Designing a minibinder for the flavin prenyltransferase UbiX

The binder covers a largely hydrophobic patch of UbiX, a flavin prenyltransferase from Eubacteriales, made up of a helix, a bit of strand and the neighbouring loops. All structures and binding effects here come from computer models, not measurements.

Target sequence: MTKRIIVGLTGASGSIYTLALIKALASLEWQIELVMTPTGEKVLAFETGAERKSFPENVNIHENTNLFSSLASGSYRTSGMVVIPCSMNTLGLMATGTGDHLLARAAQVTLKERRPLVVVPREMPYNIIHLENMLRLARAGATIMPASPGFYHHPQQIQDLVNHVVGRVLDQFGIEHALFERWSGV

Starting binder: SLYLSDEQQQLARSLKKYFKRKPSTEDARALAKIFGRDFFKAMIDYIEEEDDFDYSFVREVLS

The binder has 63 residues, so every residue numbered above that belongs to the target. Each mutant is built from and compared with the reference, the best design so far.

In the binder's first helix, Leu11 rests against target Tyr126 and Leu131; in its third, Phe39 rests against Phe151. Is replacing both with Val a predicted help, a hindrance, or neither?

Result: A large hindrance. No reliable pose emerges. Two shorter side chains probably leave hydrophobic surface uncovered, though neither replacement can be blamed alone.

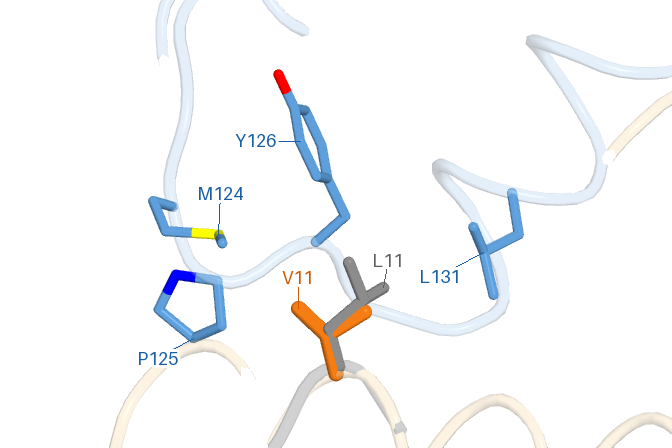
Leu11 to Val, laid onto the reference pose near Tyr126 and Leu131, with the old side chain gray, the new one orange and target residues blue. In every panel, a dashed line is a polar contact in that particular model; only those that persist from model to model count as bonds in the text.

Ser14, in the first helix, hydrogen-bonds to the backbone of target Tyr126. Is the Ser14 to Asn mutant expected to bind worse?

Result: Yes, far worse, with no dependable placement on the target. Asn can also form hydrogen bonds, but it is bulkier and may not fit so near the target's backbone.

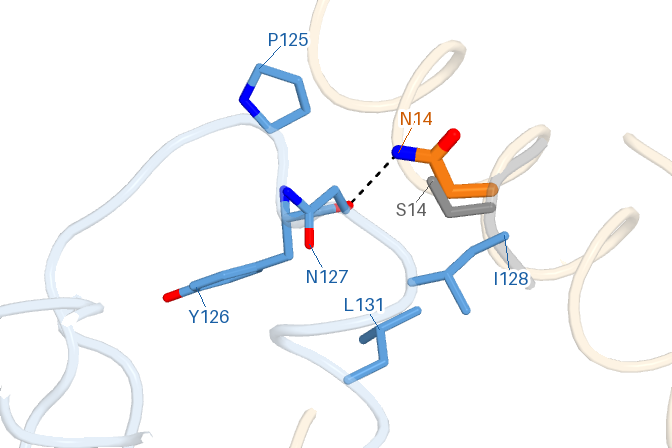
Ser14 to Asn beside target Tyr126, Asn127 and Ile128.

Further along that helix, Tyr18 lies on target Ile128, Glu132 and Leu135. Does Tyr18 to Leu lose or gain predicted affinity?

Result: It gains a great deal and becomes the reference. Leu18 keeps Ile128 and Glu132 but gives up Leu135. Elsewhere, binder Arg21 forms a salt bridge with Glu132, Leu11 reaches Met124, and Ala42 meets Phe151. Removing the large ring seems to let the binder settle more snugly.

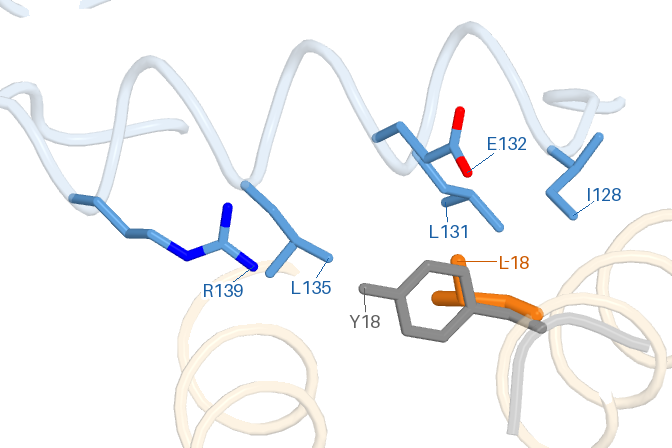
Tyr18 to Leu with target Ile128, Glu132 and Leu135.

Ala30, in the second helix, only grazes target Leu135. What is the predicted verdict on Ala30 to Val?

Result: Little difference, so the reference stands. Val30 does pack against Leu135, but that addition is apparently too small to matter.

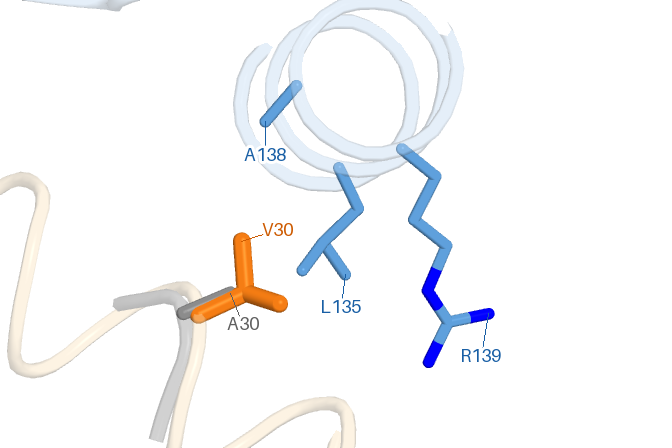
Ala30 to Val near target Leu135, Ala138 and Arg139.

Phe35, also in the second helix, contacts target Tyr126, Leu131 and Pro146. Will Phe35 to Ala bind worse in the model?

Result: Yes, much worse, and the pose becomes uncertain. A methyl group cannot span three hydrophobic partners as a ring does, so the replacement probably hollows out the middle of the interface.

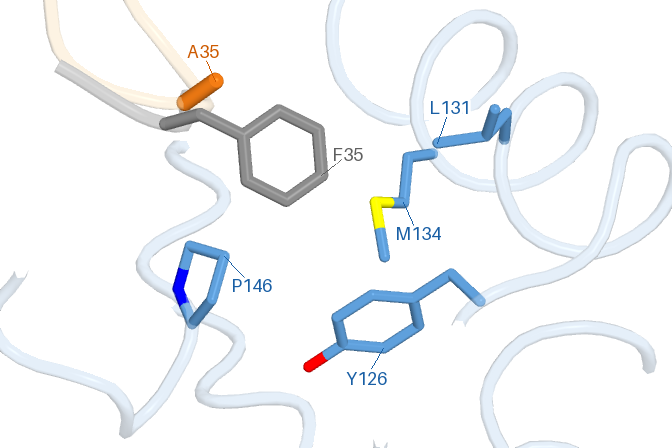
Phe35 to Ala, laid onto the reference pose among target Tyr126, Leu131, Met134 and Pro146.

Leu11 now touches target Met124, Tyr126 and Leu131, while Ala30 still just brushes Leu135. Does Leu11 to Thr with Ala30 to Ile lose or gain computed affinity?

Result: It gains, and both replacements enter the reference. Thr11 gives up Met124 and Leu131, but stays against Tyr126 and hydrogen-bonds to its backbone, which the similarly shaped Val could not do with its side chain. Ile30 covers Leu135 and reaches Arg139. Either change could explain the gain, since neither is tested alone.

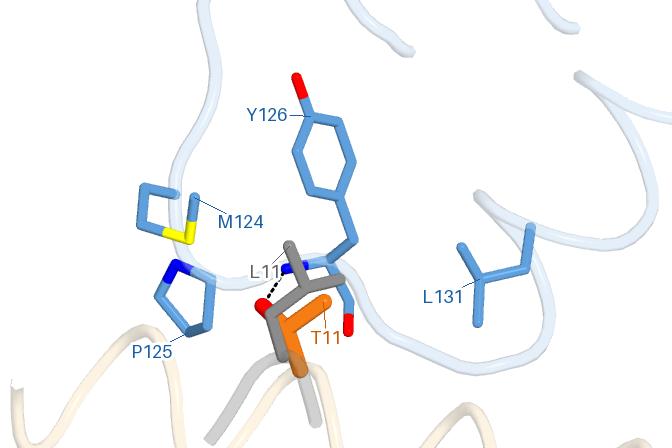
Leu11 to Thr with target Met124, Pro125, Tyr126 and Leu131.

Lys22 sits in a binder loop with no lasting hold on the target. Is Lys22 to Glu a predicted help or a hindrance?

Result: Neither, and it is not kept. Glu22 finds no partner either, which probably explains why reversing the charge matters so little. Binder Leu18 loses its contact with Glu132 at no evident cost.

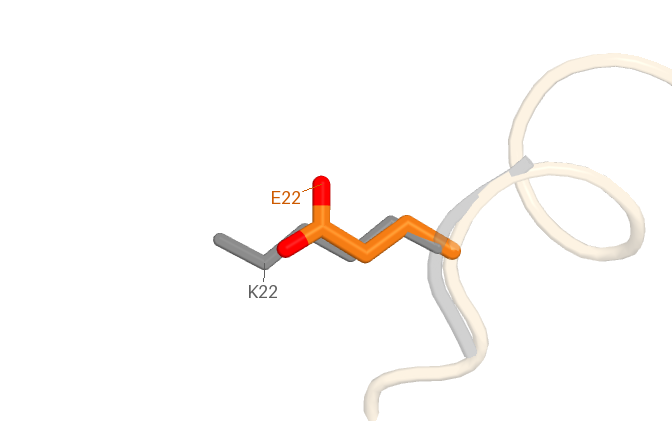
Lys22 to Glu, with no target residue close enough to draw.

Glu7, early in the first helix, leans on target Met124 and Pro125. Is Glu7 to Asp, together with Lys22 to Glu in the loop, expected to bind worse?

Result: No, about equally, so the reference stays. Asp7 keeps both contacts and Glu22 remains unengaged.

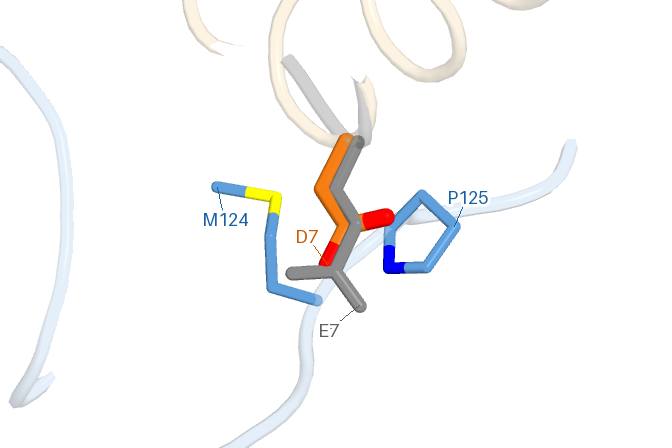
Glu7 to Asp beside target Met124 and Pro125.

With Lys22 left in place, does Glu7 to Asp alone lose or gain predicted affinity at that Met124 and Pro125 contact?

Result: Neither, and Glu7 stays. The shorter acid reaches the same two residues, suggesting that the extra methylene is unnecessary.

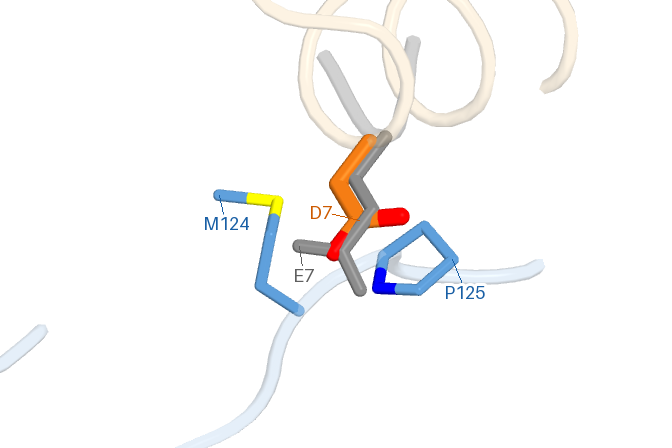
Glu7 to Asp as a single replacement, with target Met124 and Pro125.

Lys17, in the first helix, skims target Ile128, and Arg37, in the third, has no regular partner. What is the modelled verdict on Lys17 to Glu with Arg37 to Tyr?

Result: No real change, and neither is kept. Glu17 and binder Arg21 both settle against Ile128, while Tyr37 stays clear of the target. These peripheral contacts seem to be worth little.

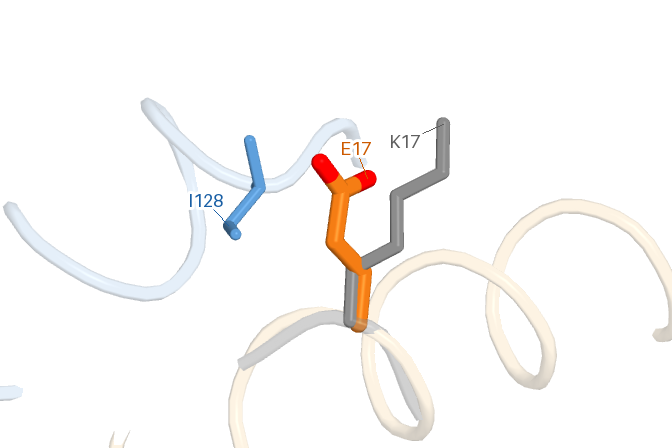
Lys17 to Glu next to target Ile128.

Ser14 still bonds to the Tyr126 backbone and now also touches target Asn127. Will Ser14 to Ala, paired with Lys22 to Glu in the contact-free loop, bind worse in the model?

Result: No, about equally, leaving the reference unchanged. Ala14 loses the hydrogen bond but keeps Asn127, and Glu22 again touches nothing steadily. Since Ala is tolerated where Asn was not, small size may matter more than the hydroxyl, although Thr11 now offers its own bond to Tyr126 and could be compensating.

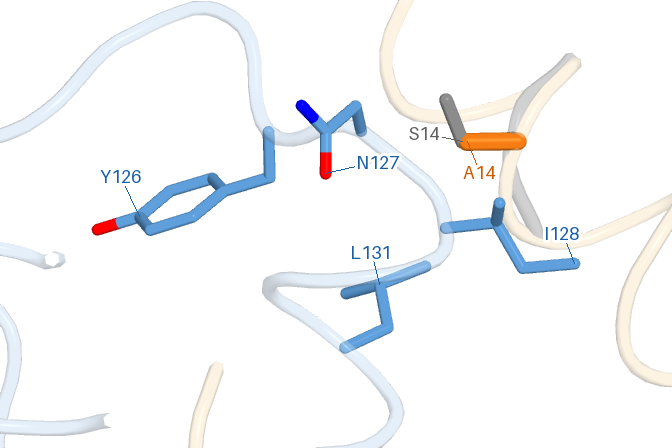
Ser14 to Ala near target Tyr126, Asn127 and Ile128.

In the second helix, Leu31 lies against target Leu135, and Ile34 against Met134, Ile144 and Pro146. Does Leu31 to Val with Ile34 to Ala lose or gain predicted affinity?

Result: It loses heavily and is dropped. Val31 hardly reaches Leu135, and Ala34 loses Met134 while keeping the other two. Thinner hydrophobic packing is the likely cause, but the share of each replacement is unknown.

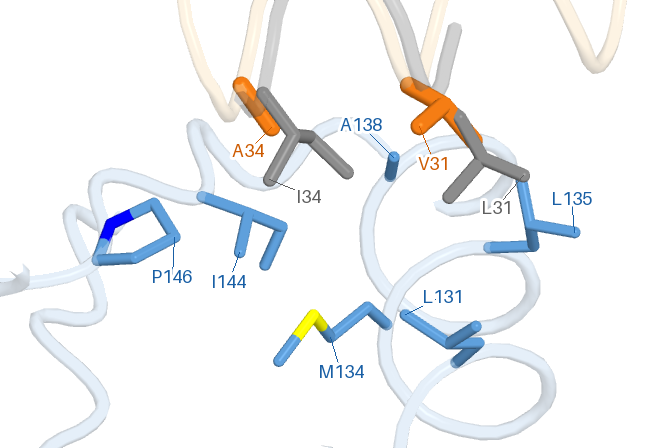
Leu31 to Val and Ile34 to Ala, facing target Met134, Leu135, Ile144 and Pro146.

Asp38, in the third helix, makes only glancing contact with target Tyr152. Is Asp38 to Glu a predicted help, a hindrance, or neither?

Result: Neither, so Asp38 remains. Glu38 brushes Phe151 instead, trading one marginal contact for another.

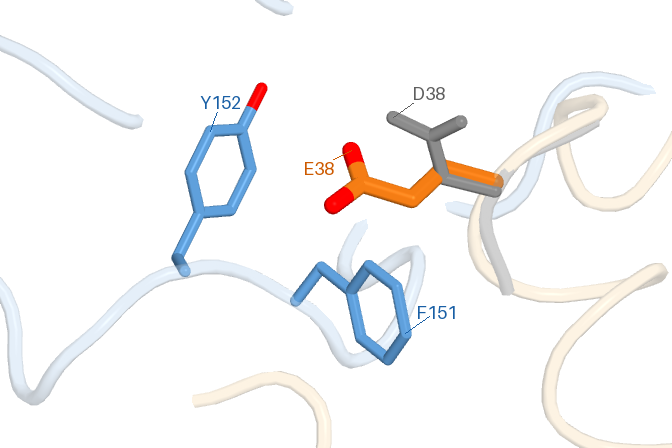
Asp38 to Glu near target Phe151 and Tyr152.

Is Glu7 to Asp, at the Met124 and Pro125 contact, expected to bind worse when combined with Lys17 to Glu at the edge of Ile128?

Result: No, about the same, and the reference holds. Asp7 retains its partners, and Glu17 and binder Arg21 again meet Ile128 without apparent benefit.

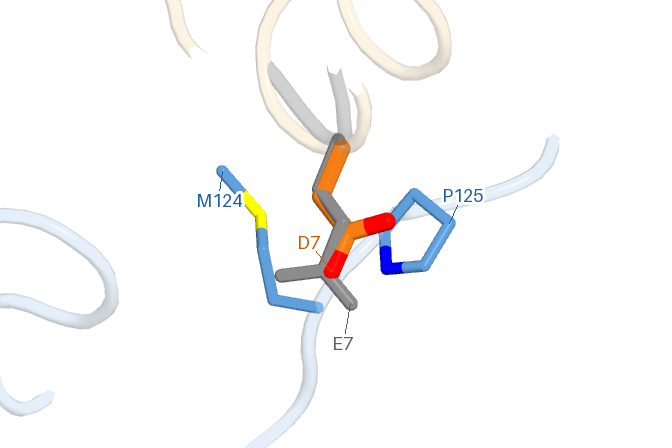
Glu7 to Asp, shown with target Met124 and Pro125.

Glu48, in the third helix, makes no stable target contact. Does Glu48 to Lys, along with Glu7 to Asp beside Met124 and Pro125, lose or gain computed affinity?

Result: Neither gain nor loss, and the pair is set aside. Lys48 stays out of the interface and Asp7 packs as before. Binder Leu15 loses its contact with Leu131, a shift the replacements do not readily explain.

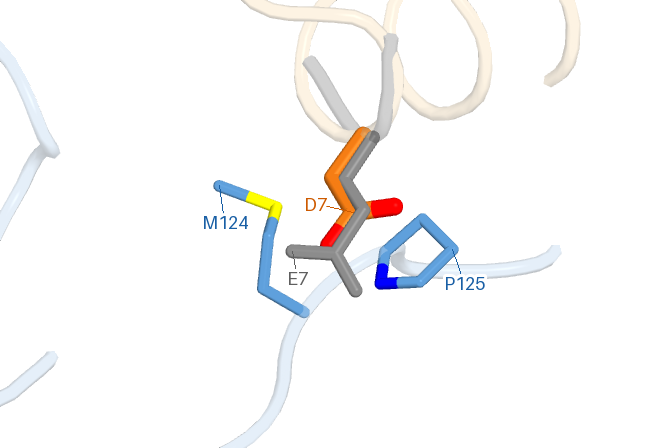
Glu7 to Asp against target Met124 and Pro125.

Leu31 packs against target Leu135 from the second helix. What is the predicted verdict on Leu31 to Phe?

Result: About even, so Leu31 stays. Phe31 touches both Leu131 and Leu135, while binder Leu18 picks up Leu131 and loses Glu132. There seems to be room for a ring here, but no reward for it.

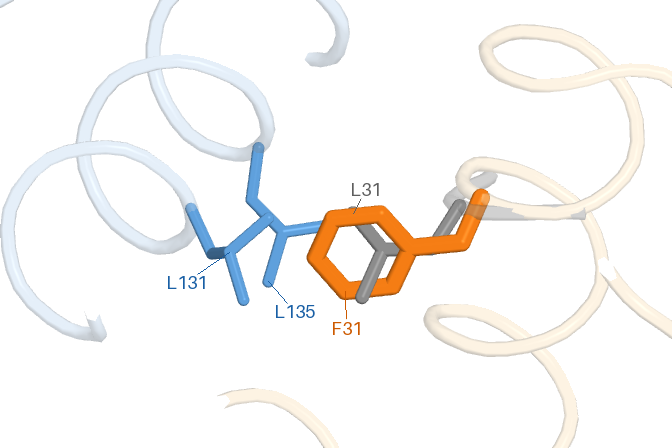
Leu31 to Phe with target Leu131 and Leu135.

The best design overall carries Leu11 to Thr, Tyr18 to Leu and Ala30 to Ile. It is predicted to bind far better than the starting binder, and its interface is modelled with confidence.

Final binder: SLYLSDEQQQTARSLKKLFKRKPSTEDARILAKIFGRDFFKAMIDYIEEEDDFDYSFVREVLS

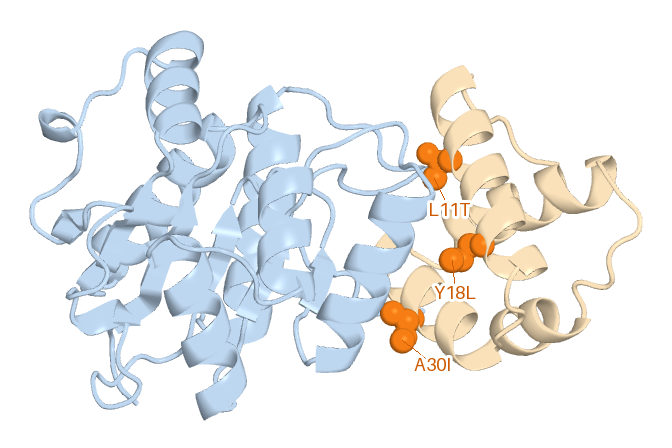
The final complex, with the target pale blue, the binder pale orange and the side chains that differ from the start as orange spheres.

The predictions favor substantial hydrophobic side chains on the binder's second helix: Phe35 against target Tyr126, Leu131 and Met134, Ile34 against Met134, Ile144 and Pro146, and Leu or Phe at 31 over Leu135. At the edge of this patch, binder Asp27 pairs with Arg139, and Phe39 on the third helix covers Phe151.

On the first helix, they favor Leu over Tyr at 18, with Arg21 pairing with target Glu132, and a small residue, Ser or Ala, at 14. Thr11, bonding to the Tyr126 backbone, and Ile30, covering Leu135 and Arg139, are favored as a pair. The replacements tried at binder positions 7, 17, 22, 37, 38 and 48 make little predicted difference. The changes to avoid are Asn at 14, Ala at 35, Val at both 11 and 39, and shortening 31 and 34 together.